# Mutating a nanobody against PRTRC system protein C

The target is PRTRC system protein C from Comamonadaceae.

Target sequence: MALIAKTISRTFKFNGMTLADPSPEMDMETVKRFYANQYPELLNSVVEGPVTKGTVSTYTFIRAVGAKG

Starting nanobody, numbered sequentially: QVQLQQSGGGLVQAGGSLRLSCAASGRTSSVNSVGWFRQAPGKEREFVGGINLRTGSTTYADSVRGRFTISRDDAKATVYLQMNSLKPEDTAVYYCATPPQRIEGGEYVIDIIWGQGTQVTVSS

In silico complex, binder last:
């Protein structure tokens, strides 16, 4: 039986990678900026989601690759 | 294959200062950023601040801005957290962390590498 106060964990997807949650209290912009120091393309992304299954919420960073070419 | 070894910390009175160290070993070329986090008893781990090691740019949580400073010594592969004007609410275990560089050809899950944690206790 699921509890109302059940802990929901988060995970993040970007460009085929699954990225761990640095801290559950970080908002999406802070998570993005934390990872952007390693993966600069994240700065041009938007966040979609979450999609929640069971106790895991998945957020997806989508590259804003507009009308190039 | 990257390890983060923390040092520093301890007991200090309110208003005091401490400097924490986070030394990287192993594949240090894969360390391009370091974040500092803290976790007080009964609370979730929270972000304190971070540094981009390529540019030197730093960011800080509002709760520590103006009091904490992140710096580095590239020759020692070490990042520091200088904590000034400490308050009892800064009491926590402090962690440094880095998301390593993705290795081409197979890695789909990027785990964060965490230091072992350093206790900071600020007495009133």
């Amino acid at each position: 039986m699921a509890l109302i106060a059940k802990t929901i964990s988060r995970t993040f997807k970007f460009n085929g990678m699954t990225l761990a949650d640095p801290s559950p209290e970080m908002d999406m912009e802070t998570v993005k900026r934390f990872y952007a120091n390693q993966y600069p393309e994240l700065l041009n992304s938007v966040v979609e989601g979450p999609v929640t299954k069971g106790t895991v919420s998945t957020y997806t960073f989508i590259r804003a690759v507009g009308a190039k070419g | 294959q990257v390890q983060l070894q923390q040092s520093g910390g301890g007991l200090v009175q309110a208003g005091g200062s401490l400097r924490l160290s986070c030394a990287a070993s192993g594949r240090t070329s894969s360390v391009n950023s370091v974040g500092w986090f803290r976790q007080a008893p009964g609370k979730e781990r929270e972000f304190v601040g971070g540094i981009n090691l390529r540019t030197g740019s730093t960011t800080y949580a509002d709760s520590v801005r103006g009091r904490f400073t992140i710096s580095r010594d590239d020759a020692k592969a070490t990042v520091y957290l200088q904590m000034n004007s400490l308050k009892p609410e800064d009491t926590a275990v402090y962690y440094c962390a880095t998301p390593p560089q993705r290795i081409e050809g197979g890695e789909y899950v990027i785990d964060i590498i965490w230091g072992q944690g350093t206790q900071v206790t600020v007495s009133s």

Everything said here about structure and binding was computed, not measured in an experiment.

## 1. G35→R + Y108→H

The first mutant changed two binder residues. G35, in CDR1, sat near the target's F34 with little real contact. Y108, in CDR3, paired backbone to backbone with the target's T18.

Once G35→R + Y108→H was introduced, the binder became a much weaker binder, by prediction. The model could not place this mutant reliably, so it shows no trustworthy new contacts. One possible reason is that a large, charged arginine replaced the smallest residue beside an aromatic one, but the two mutations were not separated. The starting design remained the best.

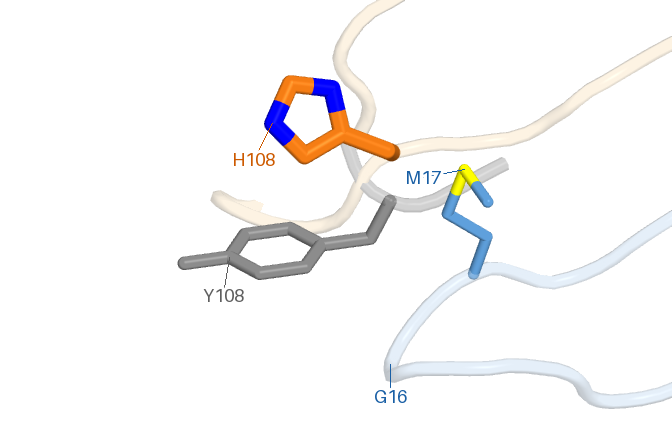
Close-up of Y108→H, with the old side chain in gray, the new one in orange and target residues G16 and M17 in blue. Dashes in these pictures mark polar contacts in a single prediction; some don't hold up in repeat predictions, and the text doesn't count them.

## 2. P99→Y + Y108→L

Both mutations fell in CDR3 of the starting design. P99 lay against the target's F34 and Y35, while Y108 held its backbone pairing with T18.

The predicted outcome of P99→Y + Y108→L was no real change in binding to the target. Y99 kept both aromatic neighbors and added a hydrogen bond to the backbone of F34. L108 kept the T18 pairing and reached M17. The pose shifted, however, and framework contacts from F37, R45 and F47 to the target's P22, S23 and M26 disappeared. Those losses may have offset the gains. The mutant was not carried forward.

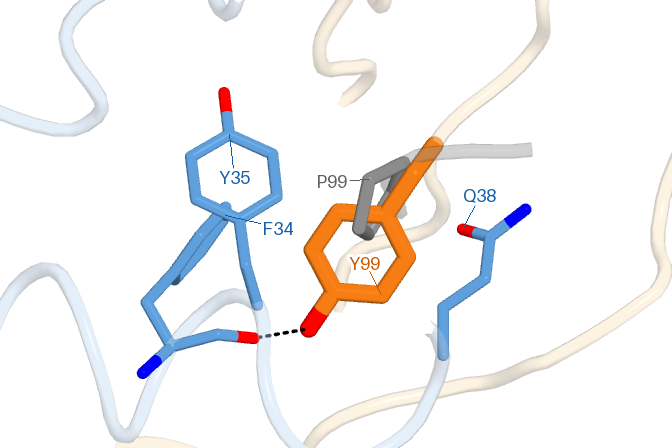
Close-up of P99→Y, with target residues F34, Y35 and Q38.

## 3. Y108→T + I110→V

This mutant also started from the original design. Y108 again contributed its backbone pairing with T18. I110, two residues along, paired with the backbones of the target's T18 and A20 and rested its side chain on M17 and L19.

In this binder, Y108→T + I110→V was predicted to boost binding. Both residues kept their backbone pairing. T108 now touched M17, and V110 kept L19 but let go of M17. Elsewhere, the binder's T59 gained a hydrogen bond to N37. Smaller side chains probably suited this strand, though the pair was tested only together. Both mutations were kept, giving a new best design so far.

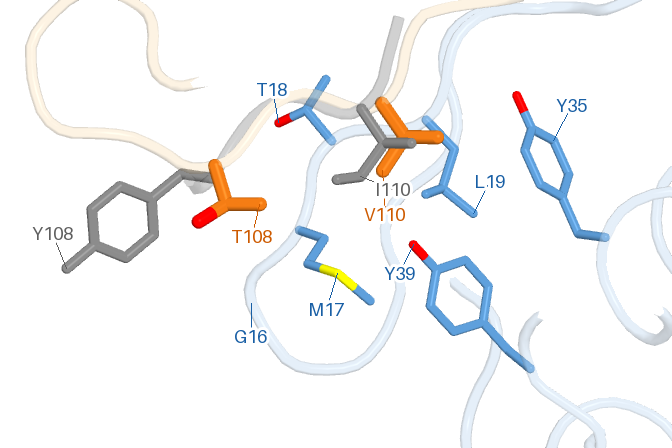
Close-up of I110→V and Y108→T, with target residues G16, M17, T18, L19, Y35 and Y39.

## 4. R54→Y + T108→K + V109→Q

R54, in CDR2, made a side-chain hydrogen bond to the backbone of the target's Q38. In CDR3, T108 touched M17 and paired with T18, while V109 came only loosely near T18.

Let's talk about R54→Y + T108→K + V109→Q: it was predicted to hurt binding to the target. K108 preserved the contacts of T108, and Q109 settled against T18. Y54, though, had no lasting contact with the target. Losing the R54 hydrogen bond is a plausible cause, but three mutations arrived at once. The best design so far stayed as it was.

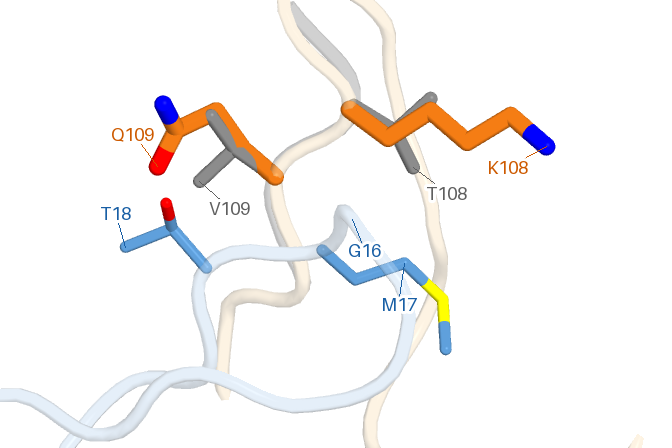
Close-up of T108→K and V109→Q, with target residues G16, M17 and T18.

## 5. I112→L

This mutant made a single change near the end of CDR3. I112 nestled against the target's A20, P22 and F34.

With I112→L made, binding to the target was predicted to be better. L112 held on to P22 and F34 but gave up A20. Around it, the binder's F37 regained P22, the backbone of R45 again bonded to S23, and Q101 leaned on Y39. Leucine is the same size as isoleucine but shaped differently, which may have let the framework settle closer. I112→L joined the best design so far.

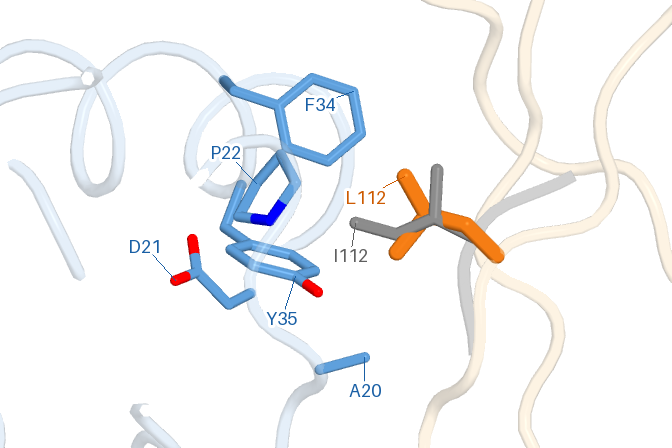
Close-up of I112→L, with target residues A20, D21, P22, F34 and Y35.

## 6. N32→L + V110→I

N32, in CDR1, lay against the target's Q38. V110 made its paired backbone bonds with T18 and A20 and touched L19.

Once N32→L + V110→I was introduced, the binder became a much weaker binder, according to the prediction. L32 still met Q38, and I110 even added M17 and Y39 while keeping its backbone pairing. Only Q101's packing against Y39 was lost. These contacts do not explain so large a drop. Leucine's poor match to polar Q38 may have contributed. Neither mutation was kept.

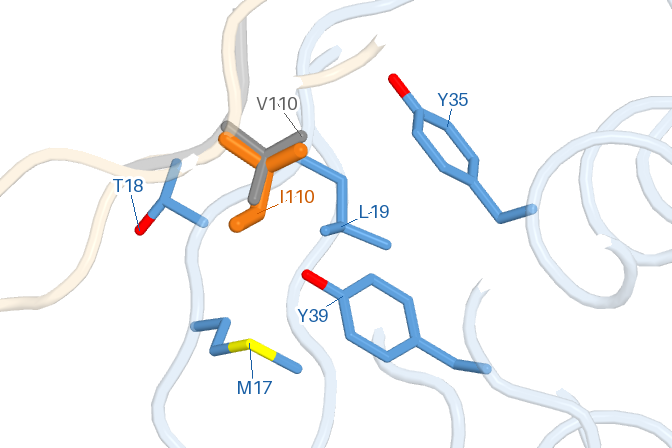
Close-up of V110→I, with target residues M17, T18, L19, Y35 and Y39.

## 7. Q101→E

Q101, in CDR3, formed a hydrogen bond with the target's Y39 and lay against its ring.

The predicted outcome of Q101→E alone was a loss of binding to the target. E101 let go of Y39 and came only loosely near Q38. The backbone of P100 picked up bonds to Q38 and Y39, but N32 lost Q38, T59 lost its hydrogen bond to N37, and T108 lost M17. The missing Y39 bond probably mattered, along with those wider losses. Q101 stayed in the best design so far.

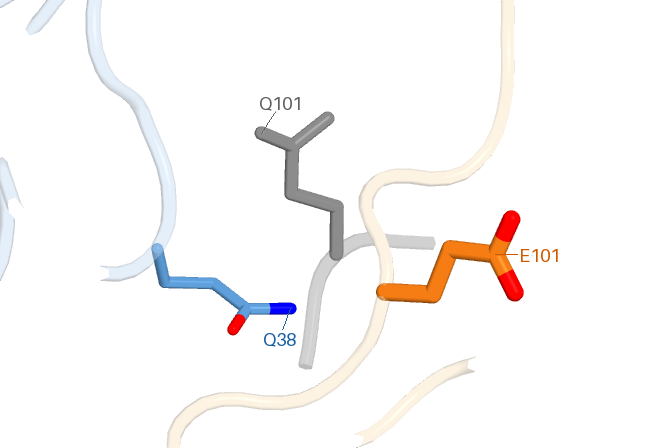
Close-up of Q101→E, the old binder laid onto the new pose, with target residue Q38.

## 8. N32→K + V109→I

N32 touched the target's Q38, and V109 was only loosely near T18.

In this binder, N32→K + V109→I was predicted not to alter binding. K32 still lay against Q38, and I109 remained a distant neighbor of T18. Lysine is polar, like asparagine, so it probably suited the polar glutamine about as well. The pair was not carried forward.

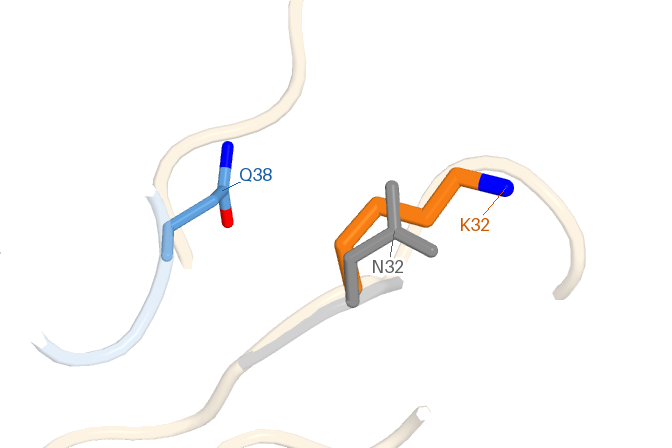
Close-up of N32→K, with target residue Q38.

## 9. P99→N + V110→I

P99 now touched F34, Y35 and Q38 on the target, and its backbone bonded to Q38. V110 supplied the backbone pairing with T18 and A20 and contact with L19.

Let's talk about P99→N + V110→I: it was predicted to hurt binding to the target badly. The model gave no dependable placement, so the new contacts cannot be read. Asparagine is polar where proline had met two aromatic residues, a likely mismatch, but V110→I may share the blame. The best design so far was unchanged.

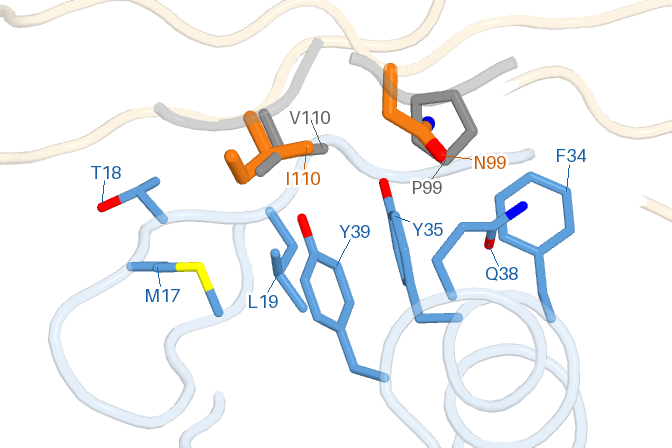
Close-up of V110→I and P99→N, with target residues M17, T18, L19, F34, Y35, Q38 and Y39.

## 10. S57→A + L112→I

S57, in CDR2, was a loose neighbor of the target's N37. L112 rested on P22 and F34.

With S57→A + L112→I made, binding to the target was predicted to be poorer. I112 touched A20, P22, F34 and Y35, more of the target than leucine had. Yet F37 lost P22 and the backbone of R45 lost S23, the same framework contacts that had appeared with L112. That loss probably outweighed the local gain, although A57 also lost its loose contact. Neither mutation was kept.

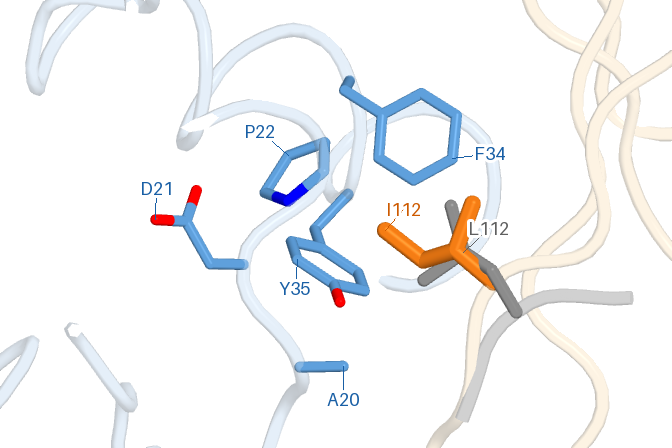
Close-up of L112→I, with target residues A20, D21, P22, F34 and Y35.

## 11. N32→K + Q101→E + V109→I

Three binder positions returned together: N32 against Q38, Q101 bonded to Y39 and lying on it, and V109 loosely near T18.

Once N32→K + Q101→E + V109→I was introduced, the binder became neither a tighter nor a weaker binder, by prediction. K32 and I109 repeated the contacts of the residues they replaced. E101 this time kept both its hydrogen bond and its packing with Y39, which may be why glutamate was tolerated here. The R45 backbone bond to S23 was lost. The best design so far did not change.

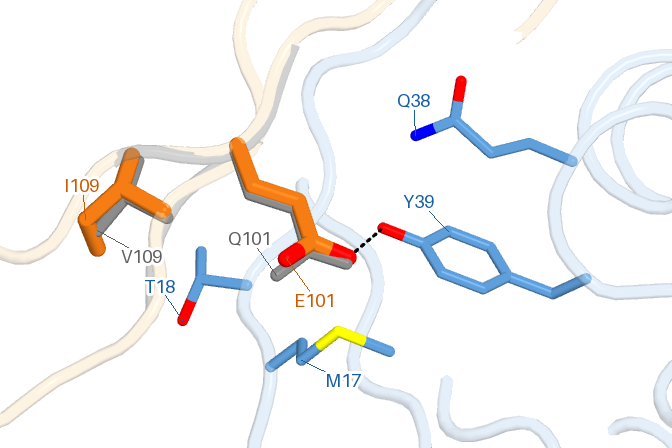
Close-up of Q101→E and V109→I, with target residues M17, T18, Q38 and Y39.

## 12. S33→T + E107→Y + T108→I

S33, in CDR1, touched the target's N37 and Q38 and hydrogen-bonded to Q38. E107 was loosely near T18, and T108 touched M17 and paired with T18.

The predicted outcome of S33→T + E107→Y + T108→I was a large loss of binding to the target. T33 kept N37 and the Q38 hydrogen bond, and I108 kept everything T108 had. Y107 had no lasting contact, while N32 and P99 both let go of Q38. Weaker contact around Q38 may be part of the reason, but the cause cannot be pinned to one mutation. None was kept.

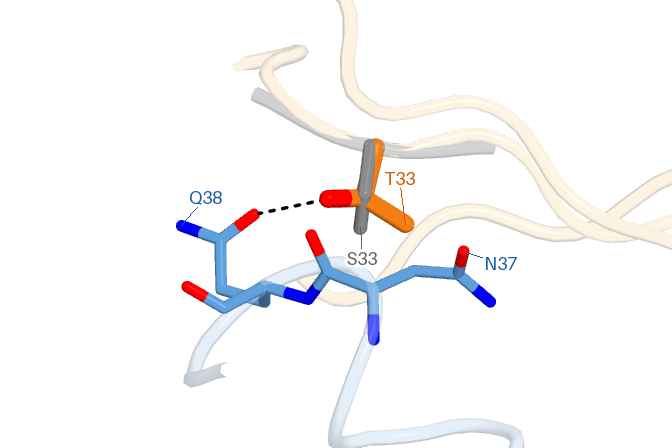
Close-up of S33→T, with target residues N37 and Q38.

## 13. G35→L + I51→S + N52→F

G35 sat near the target's F34, and I51 near N37, both loosely. N52, in CDR2, packed against N37 and made a side-chain hydrogen bond to its backbone.

In this binder, G35→L + I51→S + N52→F was predicted to reduce binding greatly. L35 met P22, M26 and F34, and F52 spread over T30, R33, F34 and N37. The pose shifted, however, costing the N52 hydrogen bond and S33's contacts with N37 and Q38. The added bulk probably forced that shift. The best design so far stood.

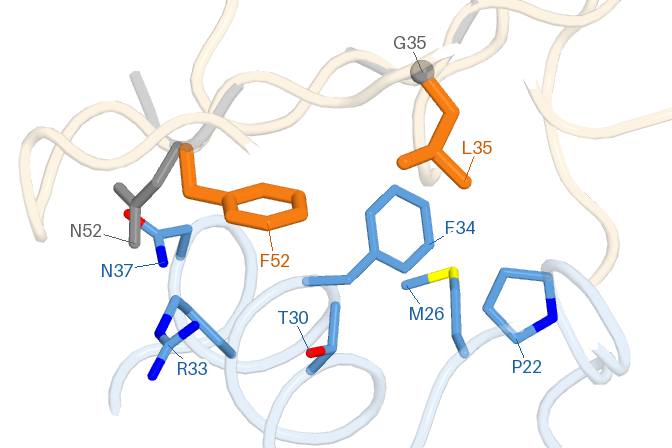
Close-up of N52→F and G35→L, the old binder laid onto the new pose, with target residues P22, M26, T30, R33, F34 and N37.

## 14. S57→T + T59→N + L112→F

In CDR2, S57 was loosely near the target's N37, and T59 hydrogen-bonded to it. L112 lay on P22 and F34.

Let's talk about S57→T + T59→N + L112→F: it was predicted to hurt binding to the target severely. No reliable placement came out, so the new contacts are unknown. Phenylalanine's larger ring may not fit where leucine did, but that is a guess among three changes. None was carried forward.

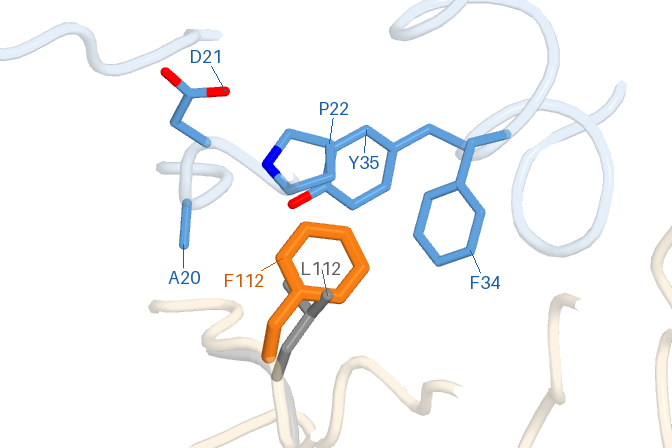
Close-up of L112→F, with target residues A20, D21, P22, F34 and Y35.

## 15. E107→G + T108→I + V110→P

E107 was loosely near the target's T18. T108 and V110 carried the backbone pairing with T18 and A20, and also touched M17 and L19 respectively.

With E107→G + T108→I + V110→P made, binding to the target was predicted to be far poorer. G107 and I108 had no lasting contact, and P110 only touched T18. All the backbone pairing from these positions was gone. Proline is a poor fit for a paired strand, so V110→P is a likely culprit, though not an isolated one. The best design so far was kept.

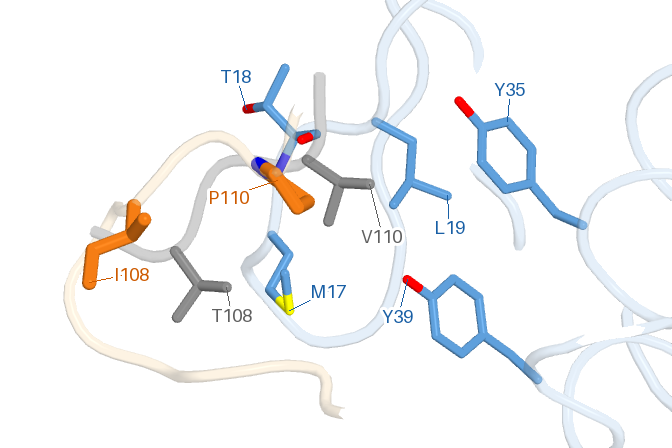
Close-up of V110→P and T108→I, with target residues M17, T18, L19, Y35 and Y39.

## 16. G50→E + I51→L + E107→K

G50 and I51, in CDR2, were both loosely near the target's N37, and E107 near T18.

Once G50→E + I51→L + E107→K was introduced, the binder became a weaker binder, by prediction. E50 formed a salt bridge with R33, hydrogen-bonded to N37 and touched F34. K107 reached G16, and L51 changed little. Meanwhile, S33 lost its contacts with Q38. That loss may have counted against the mutant, but the contacts do not clearly explain the result. No mutation was kept.

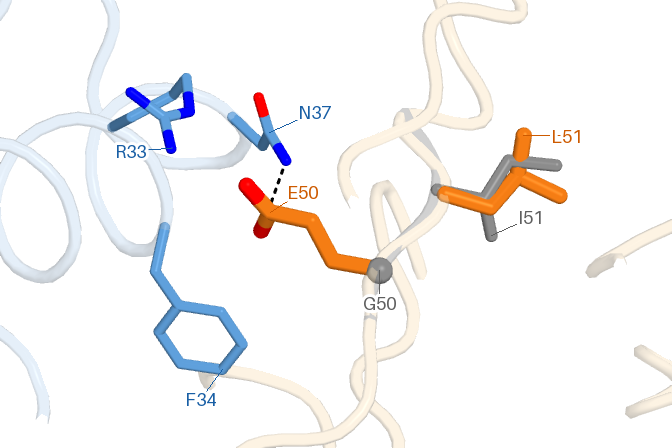
Close-up of G50→E and I51→L, the old binder laid onto the new pose, with target residues R33, F34 and N37.

## 17. N32→K + P100→L + V109→I

N32 lay against the target's Q38, and V109 was loosely near T18. P100, in CDR3, had no lasting contact.

The predicted outcome of N32→K + P100→L + V109→I was a gain in binding to the target. K32 and I109 behaved as before, and L100 itself still touched nothing steadily. Nearby, V110 gained M17, L112 gained Y35 and E44 gained P24, while Q101 no longer packed against Y39. Since N32→K + V109→I had made no difference without it, P100→L appears to be what tipped the balance, perhaps indirectly. All three mutations entered the best design so far.

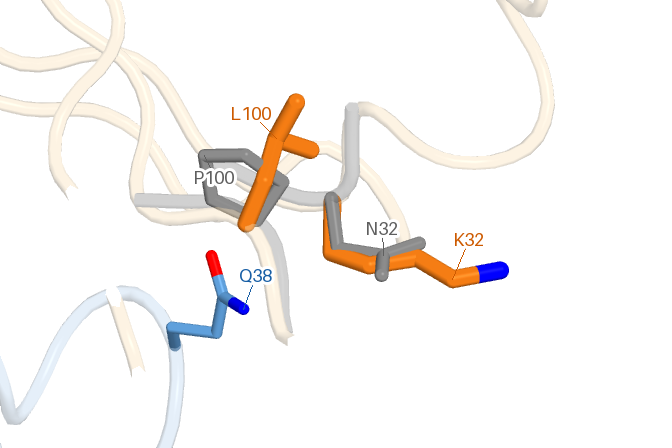
Close-up of N32→K and P100→L, with target residue Q38.

## 18. I109→V

This mutant put valine back at position 109, where isoleucine was loosely near the target's T18.

In this binder, I109→V was predicted not to alter binding. V109 kept the same slight contact. The two side chains are both hydrophobic and close in size, so little difference would be expected. I109 stayed.

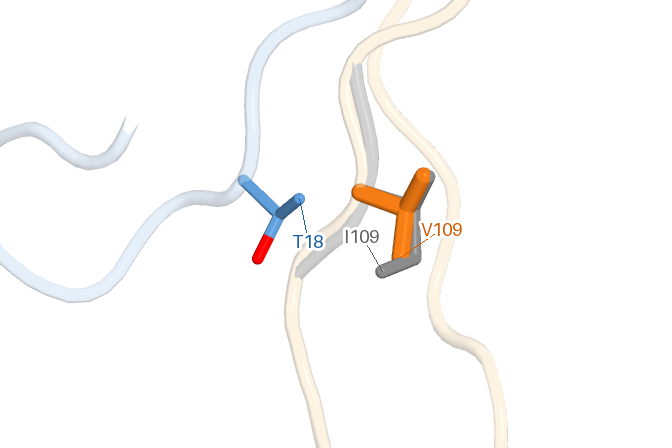
Close-up of I109→V, with target residue T18.

## The final design

The best design overall was the mutant carrying N32→K, P100→L, Y108→T, V109→I, I110→V and I112→L. It was predicted to bind far better than the starting nanobody, with a confidently modelled interface.

Final sequence: QVQLQQSGGGLVQAGGSLRLSCAASGRTSSVKSVGWFRQAPGKEREFVGGINLRTGSTTYADSVRGRFTISRDDAKATVYLQMNSLKPEDTAVYYCATPLQRIEGGETIVDLIWGQGTQVTVSS

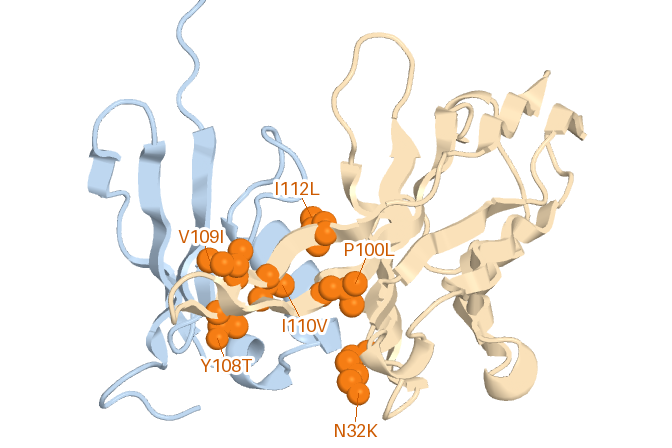
The whole final complex, with the target in pale blue, the binder in pale orange and the side chains that differ from the start as orange spheres.

## What this target wants from a binder

The predictions favor a CDR3 strand paired with the target's T18 and A20. Positions 108 and 110 carry that pairing, and modest side chains, threonine and valine, did best there. Isoleucine at 110 and proline at 110 appeared only in losing mutants once valine was in place, always with other changes.

Position 112 favors leucine, facing P22 and F34. This is the best-supported preference, because I112→L helped on its own. At 99, proline suits the aromatic F34 and Y35; tyrosine was tolerated, while asparagine came with a large loss. At 101, a side chain that keeps its hydrogen bond to Y39 is favored, and glutamine is the safer choice.

Around N37 and Q38, small or polar residues are favored: lysine or asparagine at 32, serine at 33, asparagine at 52 and threonine at 59. The framework residues F37, R45 and F47 help by holding P22, S23 and M26.

What to avoid is bulk at G35, where both larger residues came with large losses, though never alone. New contacts are also no guarantee: E50 gained a salt bridge to R33 in a mutant that was still predicted to bind worse.